A binder for this site on a calponin-homology (CH) domain-containing protein from Acari must satisfy a chemically mixed surface. Aliphatic and aromatic side chains on the helices lie among amides, hydroxyls and charged groups, while the adjoining loops offer backbone groups for hydrogen bonding. The problem is to cover the nonpolar parts without burying polar atoms that then lack a partner.

The target sequence was: MPLNVAEAKAMLLRWAKAKTQEYDNVNIENFSSSWNDGLAFCALIHHHLPDAFDYATLDPANKKENFDLAFITAEQRLGVTPLLATEDMLLTDKPDWKCVFTYVQSLYHKLIAIEPK

The starting binder was a nanobody (VHH) with the sequence: EVQLVESGGGLVQPGGSLRLSCAASGFTFRLAFMYWVRQAPGKGLEWVSEITPLYGYTKYPQSVRGRFTISRDNAKNTLYLQMNSLRPEDTAVYYCAKDVRSTSEEDSPDDFAVRGQGTLVTVSS

Folding the sequences together gives this model.
């Protein structure tokens, strides 16, 4: 586990990027604008739970639907508390990185437990 | 509605120690990034420490690394700063600060508008 905020942020970003590398319209470079259409959350969840939904049908223009799908799926399948509100994510193309980081960190702790060794 | 109340400041000799406390209310403390910042006489605000929510990762500028320790008690809604090996240049009013919602992709260390009244630390012979 990382020892400080900078190390934790860097490790989590590397992990999220690695787990979504094969997803066409996801390019994770930060904890803000890279997540602003909801597909990064969907891809991260789908990589670990490929039977949860059909990623190929998702459209980056359908931001509300993408956020709702990701947050509801994460709560129902993984028990991840929905710390981000879809309405808030839709208000800006550059969400607060601290809020996104906190949520993705909570995803990480649930998803890493089901990753193959 | 948000309240942050700092305490524990005082006069201390160089090399001494102090422990600051900050009582927080009016927001979900356990989900907030929390900070200590300080303002020396005639100077601007200087970020001193950061602690993340949930897992409590910390960050310090080089000027205090190894001497100061931030911690939090989410059950008591309280933030702490343990200051050891104090130096005269640590003399300042110390503020507990809460993160502010931002549309920025990067940190904004100068955006500590939500902070308490402060507690004075004087390090002098």
């Amino acid at each position: 586990m990382p020892l400080n905020v900078a190390e934790a942020k860097a490790m989590l970003l590397r992990w999220a990027k690695a787990k979504t590398q094969e997803y066409d319209n996801v390019n994770i470079e930060n904890f803000s604008s890279s997540w602003n259409d909801g597909l990064a959350f969907c891809a991260l969840i789908h990589h670990h739970l490929p039977d949860a939904f059909d990623y190929a049908t998702l459209d980056p223009a359908n931001k509300k639907e993408n956020f709702d799908l990701a947050f509801i799926t994460a709560e129902q399948r993984l028990g991840v508390t929905p710390l981000l509100a879809t309405e808030d994510m839709l208000l800006t193309d550059k969400p607060d990185w601290k809020c996104v980081f906190t949520y993705v960190q909570s995803l990480y702790h649930k998803l890493i437990a089901i990753e193959p060794k | 509605e948000v309240q942050l109340v700092e305490s524990g400041g005082g006069l201390v000799q160089p090399g001494g120690s102090l422990r600051l406390s900050c009582a927080a209310s009016g927001f979900t403390f356990r989900l907030a990034f929390m900070y200590w910042v300080r303002q020396a006489p005639g100077k601007g605000l200087e970020w001193v420490s950061e602690i993340t929510p949930l897992y409590g990762y910390t960050k310090y500028p080089q000027s205090v690394r190894g001497r100061f320790t931030i911690s939090r008690d989410n059950a008591k809604n309280t933030l702490y700063l343990q200051m050891n090996s104090l130096r005269p240049e640590d003399t300042a009013v110390y503020y507990c600060a809460k993160d502010v919602r931002s549309t920025s992709e990067e940190d904004s260390p100068d955006d500590f508008a939500v902070r308490g009244q402060g507690t004075l630390v004087t390090v002098s012979s």

Residues are numbered sequentially along each chain, not by an antibody scheme. All structures and mutational effects described here came from computation, and none was measured experimentally.

In the starting model, CDR1 placed L31 against target L83, and F33 against target W97, K98 and F101. In CDR2, P53 and L54 met target T102, Y55 lay on target Q105 and H109, and Y57 ran along the target's N-terminal segment. Binder E50, T52 and K59 surrounded target V5, whose backbone was hydrogen-bonded to that of binder T58. CDR3 reached target D96, W97, K98 and the neighbouring loops. Each mutant was made from and compared with the best design so far, termed the reference.

The mutant carrying L54->Y, Y55->F and E106->A had much weaker predicted binding than the starting design. Binder L54 had rested on target T102 and Y55 on target Q105 and H109, whereas E106 only grazed target W97. The mutant could not be placed reliably on the target. A tyrosine at position 54 may have been too bulky, but the three effects could not be separated.

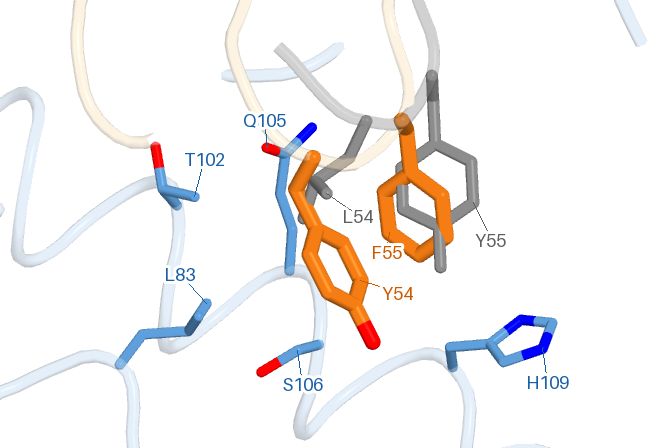
Binder L54->Y and Y55->F near target T102, Q105 and H109, with old side chains in gray, new ones in orange and target residues in blue. The close-ups each come from a single predicted structure, whose polar contacts are dashed; the text follows the consensus of the predictions, so the two can differ.

With Y55->Q alone, the modelled interface deteriorated. The tyrosine had offered a broad, rigid face to target Q105 and H109, and no dependable binding geometry emerged once it became a flexible amide. This suggested that packing by the ring helped to hold CDR2 against the helix.

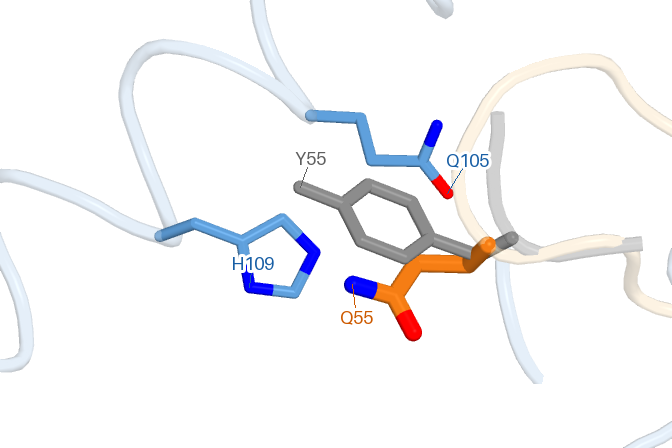
Binder Y55->Q beside target Q105 and H109.

The mutation T58->F weakened predicted binding. Both threonine and phenylalanine made the main-chain hydrogen bond to target V5, so the contacts did not explain the loss. One possibility is that the β-branched threonine better supported the extended backbone needed for such pairing.

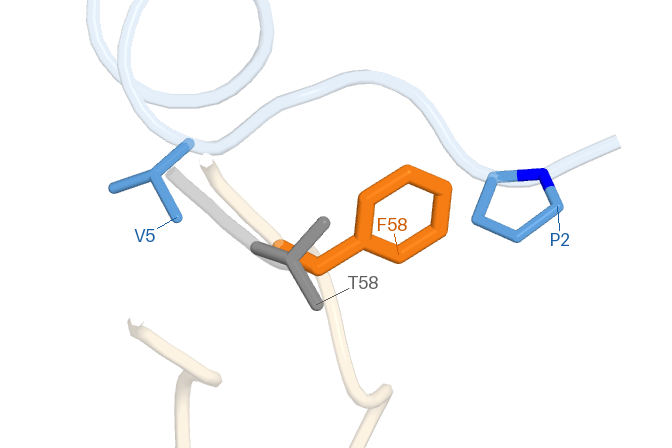
Binder T58->F with target P2 and V5.

The mutation Y57->Q improved the modelled interface, and this mutant became the reference. Tyrosine had contacted target P2, L3, N4, V5 and A8. Glutamine gave up P2, kept the others and added a hydrogen bond to target Q105, while neighbouring binder T58 gained a main-chain hydrogen bond to target L3. The slimmer side chain probably let the two backbones pair more fully, and its amide found a polar partner on the helix.

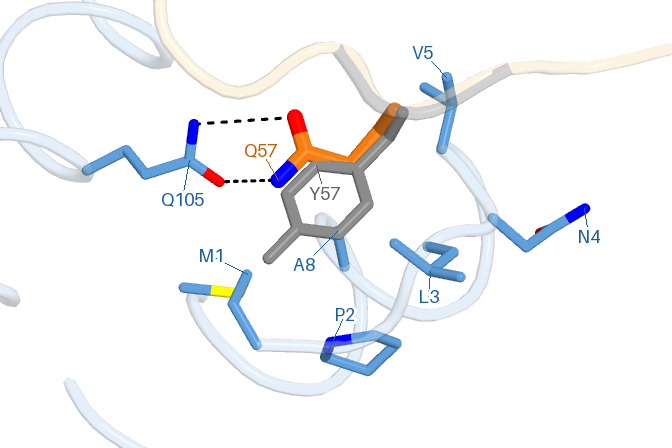
Binder Y57->Q among target residues M1 to V5, A8 and Q105.

Combining F33->E, T103->D, E105->Q and D107->W made predicted binding far weaker. In the reference, the three CDR3 residues made only glancing contacts, whereas binder F33 sat against target W97, K98 and F101. The mutant had no reliable pose. Placing a carboxylate beside two aromatic rings was a plausible cause, since removing water from a charge is costly, although the CDR3 mutations may have contributed.

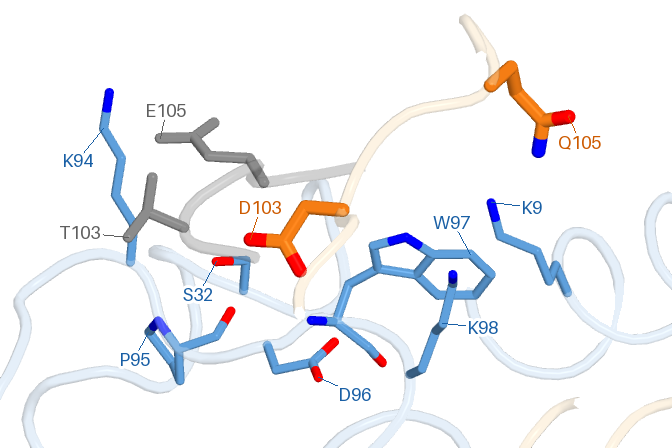
Binder E105->Q and T103->D, laid onto the reference pose, near target S32, K94, D96 and W97.

The single mutation F33->Q caused the modelled interface to deteriorate sharply. Here the loss of a credible pose could be assigned to position 33 alone. A phenyl ring can pack against both the aromatic faces of target W97 and F101 and the methylene chain of target K98, and even an uncharged polar residue appeared unable to take its place.

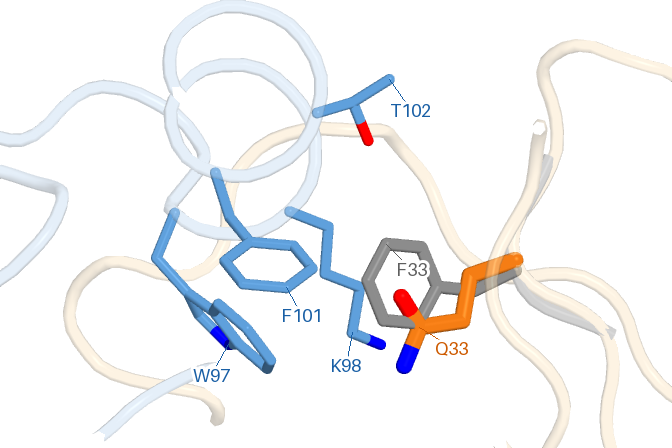
Binder F33->Q, laid onto the reference pose, with target W97, K98, F101 and T102.

For the mutant with T52->A, T103->K, D107->V and A113->G, predicted binding was weaker. Shortening binder T52 reduced its packing against target V5 to a marginal contact. Positions 103 and 107 lost their faint contacts with target K94 and W97, respectively, and position 113 had no persistent contact in either form. Poorer coverage of V5 may have mattered, as may the flexibility that glycine adds to a loop, but neither was isolated.

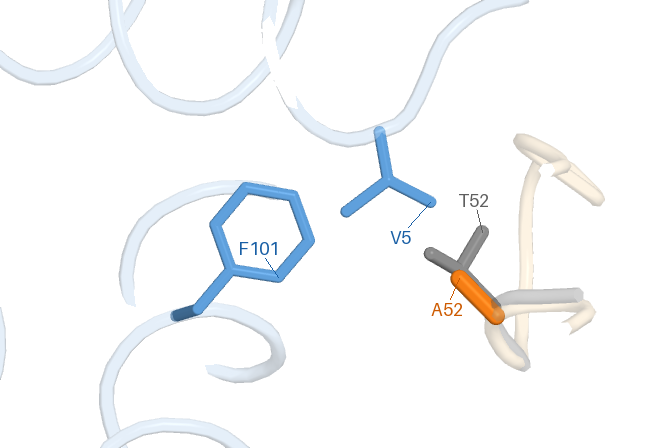
Binder T52->A with target V5 and F101.

Together, Y55->F, R101->P and S108->D strengthened predicted binding, and all three joined Q57 in the new reference. Binder F55 kept the ring's contacts with target Q105 and H109 and also reached target S106. Binder P101 brushed target D96 and K98, where arginine had brushed only D96, and position 108 remained without a lasting contact. Removing the hydroxyl may have let the ring settle closer, and proline may have stiffened CDR3, but the gain could be credited only to the set.

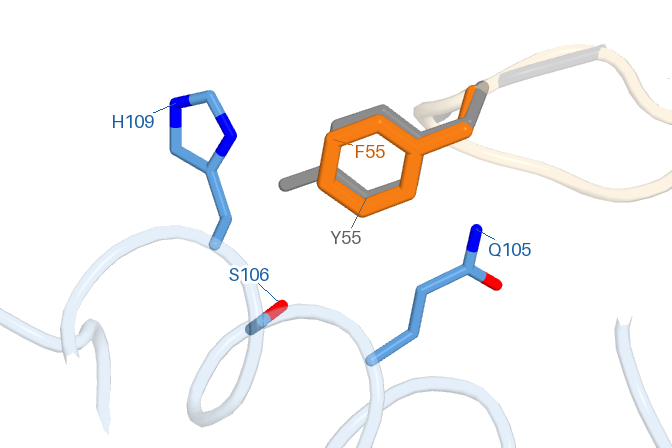
Binder Y55->F with target Q105, S106 and H109.

When L31->I, F55->L, Q57->Y and D99->S were introduced, the modelled interface deteriorated greatly. Binder I31 still met target L83. Binder L55 packed against target Q105 and formed a backbone hydrogen bond with it, but lost target S106 and H109. Binder Y57 lacked the hydrogen bond to target Q105, and binder T58 no longer paired with target L3.

Serine at binder position 99 removed a negative charge close to target D96 but scarcely reached target K98. That lysine lost a backbone hydrogen bond with binder V100, while gaining a hydrogen bond with binder Y35 and a salt bridge with binder D110. These new polar contacts evidently did not offset the losses.

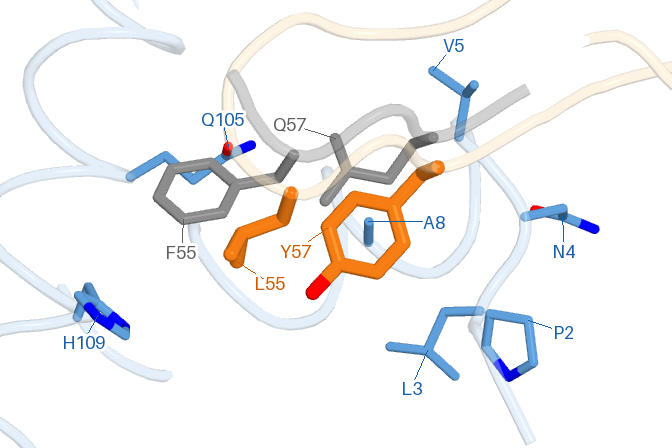
Binder Q57->Y and F55->L with target L3, V5, Q105 and H109.

On its own, the reversion Q57->Y gave much weaker predicted binding. Tyrosine packed against target P2, N4, V5 and A8, and binder E50 gained packing on target V5. However, the hydrogen bonds from position 57 to target Q105 and from binder T58 to target L3 were both lost. Directional polar bonds thus seemed more valuable here than aromatic surface, and this mutation might account for much of the preceding result.

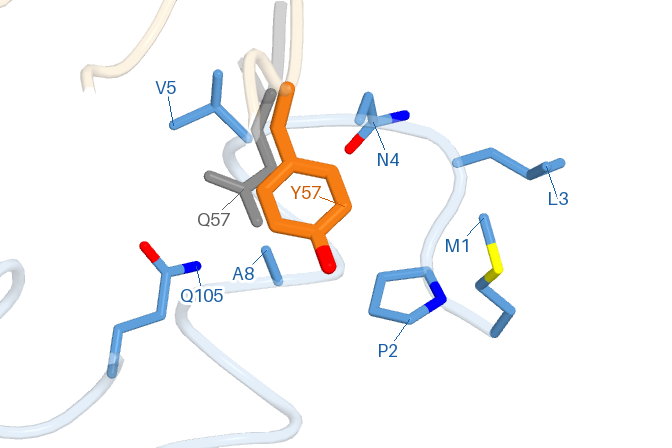
Binder Q57->Y with the target's N-terminal residues and Q105.

A mutant combining L31->I, F33->Y and F55->L showed a large deterioration of the modelled interface. The original residues had covered target L83, the patch of W97, K98 and F101, and the helix around Q105, respectively. No trustworthy pose remained from which to read new contacts. A hydroxyl at position 33 may have been poorly accommodated, or the ring at position 55 missed, but the cause stayed unresolved.

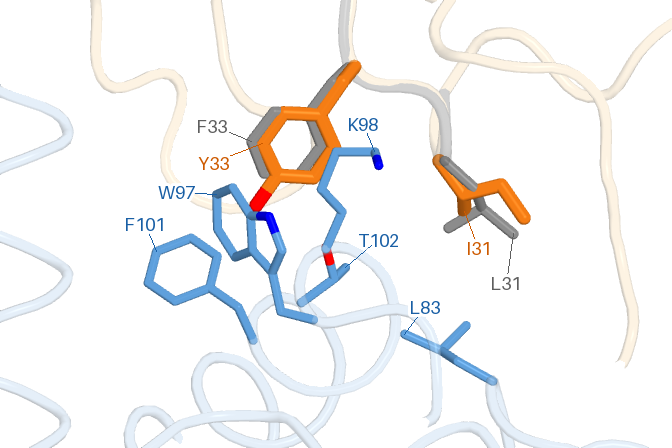
Binder F33->Y and L31->I, laid onto the reference pose, near target L83, W97, K98 and F101.

With L31->I, Q57->Y and D108->S, predicted binding fell steeply. Binder I31 only skimmed target L83, and position 108 had no stable contact before or after. Tyrosine at position 57 again came with loss of the hydrogen bond to target Q105 and of the backbone pairing with target L3. New packing of binder E50 on target V5 and binder E105 on target S33 did not compensate. Since Q57->Y alone had been very damaging, little could be inferred about its companions.

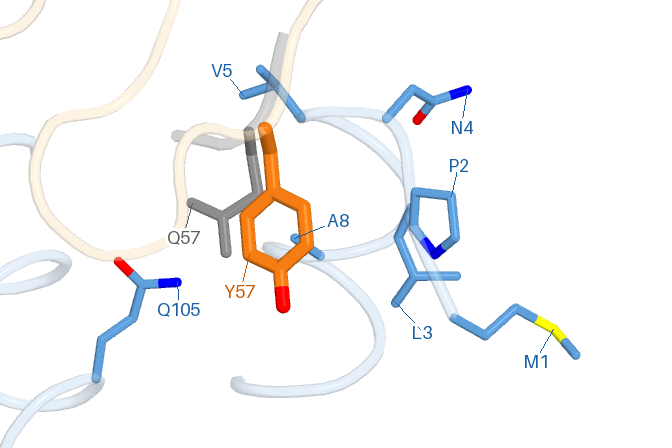
Binder Q57->Y shown with target L3, V5, A8 and Q105.

The mutations L31->I, E50->Y, T103->S and E106->D improved the modelled interface and were carried forward into the reference. Binder Y50 packed against target V5, which glutamate had hardly reached, and an aromatic ring is a more natural neighbour for valine than a carboxylate. Binder D106 formed a backbone hydrogen bond with target W97, replacing a faint contact with target K9. Binder I31 and S103 touched target L83 and K94 only lightly.

Elsewhere, binder D99 gained a salt bridge with target K98, and binder S102 a backbone hydrogen bond with target D96. Binder T52 ceased to pack on target V5, and binder V100 and E105 lost hydrogen bonds to target K98 and N30. Either the new cover for V5 or the rearranged CDR3 contacts could have produced the gain.

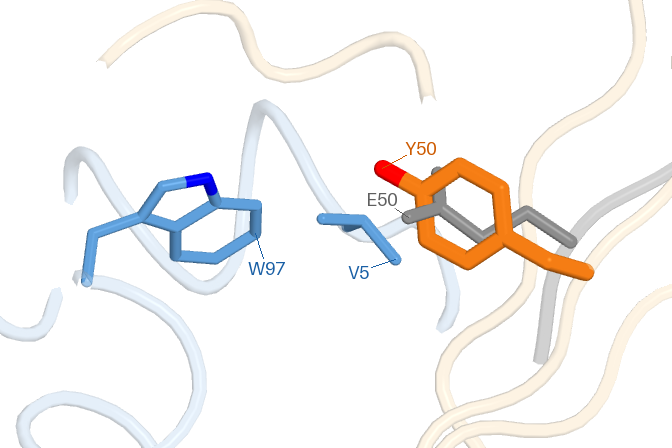
Binder E50->Y with target V5 and W97.

Introducing Y50->E, F55->Y, D99->S and P101->R led to weaker predicted binding. Binder E50 made little contact with target V5, although binder T52 returned to it. Binder Y55 retained target Q105 and H109, and R101, like proline, only grazed target D96. Binder S99 replaced the salt bridge to target K98 with a hydrogen bond, and binder S102 lost its bond to target D96. Binder Y35 and E105 gained contacts with target K98 and S32, but these, and the relief of like charges near target D96, apparently counted for less than what was given up.

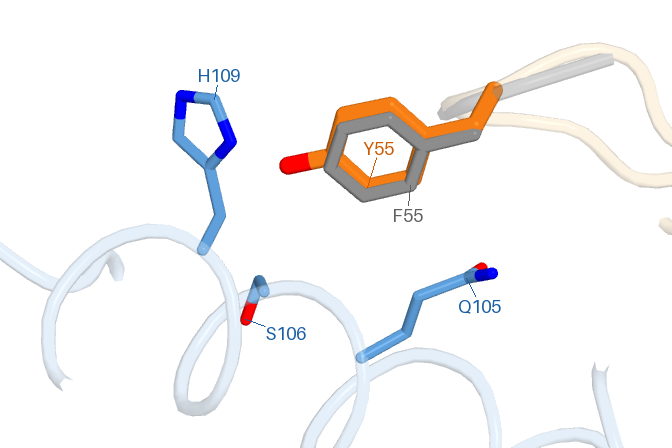
Binder F55->Y with target Q105, S106 and H109.

For the mutant bearing F55->S, D99->E and S104->Y, the modelled interface deteriorated severely. The mutations removed the ring lying on target Q105 and H109, lengthened the acid paired with target K98, and added bulk where serine had just reached target W97. No pose could be assigned with confidence. The result agreed with a need for a ring at position 55, without isolating it.

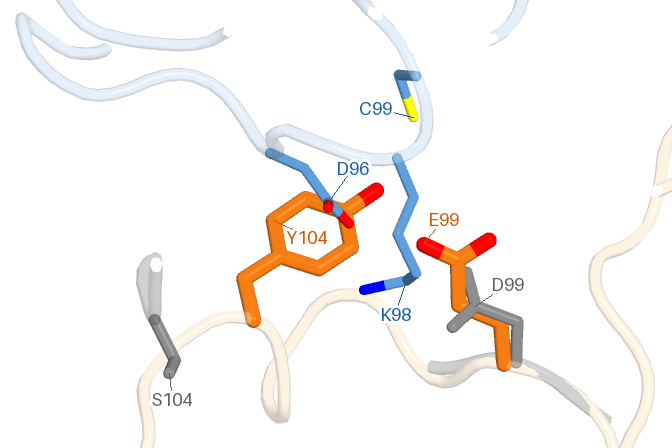
Binder D99->E and S104->Y, laid onto the reference pose, near target D96, K98 and C99.

The best design overall was therefore the reference carrying L31->I, E50->Y, Y55->F, Y57->Q, R101->P, T103->S, E106->D and S108->D. Its predicted binding was far stronger than that of the starting nanobody, and its interface, which also included a salt bridge from binder D107 to target K9, was modelled with confidence.

Its sequence was: EVQLVESGGGLVQPGGSLRLSCAASGFTFRIAFMYWVRQAPGKGLEWVSYITPLFGQTKYPQSVRGRFTISRDNAKNTLYLQMNSLRPEDTAVYYCAKDVPSSSEDDDPDDFAVRGQGTLVTVSS

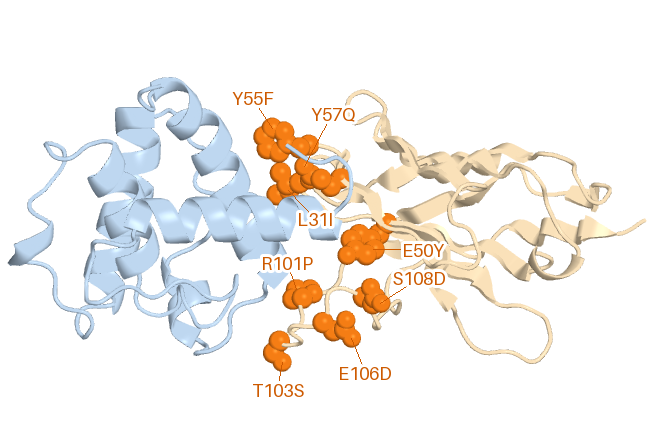
The final complex, with the target in pale blue, the binder in pale orange and the side chains that differ from the start as orange spheres.

Taken together, the predictions favored a binder with aromatic rings against the target's helices and close backbone pairing along its N-terminal segment. Single mutations supported phenylalanine at binder position 33, against target W97 and K98, and an aromatic ring at position 55, against target Q105 and H109. They also supported glutamine at position 57, bonded to target Q105, and threonine at position 58, with its backbone paired to target L3 and V5. Combined mutations gave less direct support for tyrosine at position 50 over target V5, and for a CDR3 containing P101, with D99 paired to target K98 and with S102 and D106 making backbone hydrogen bonds to target D96 and W97. The predictions disfavored replacing the rings at positions 33 and 55 with nonaromatic polar side chains, and placing bulky aromatic residues at positions 57 and 58.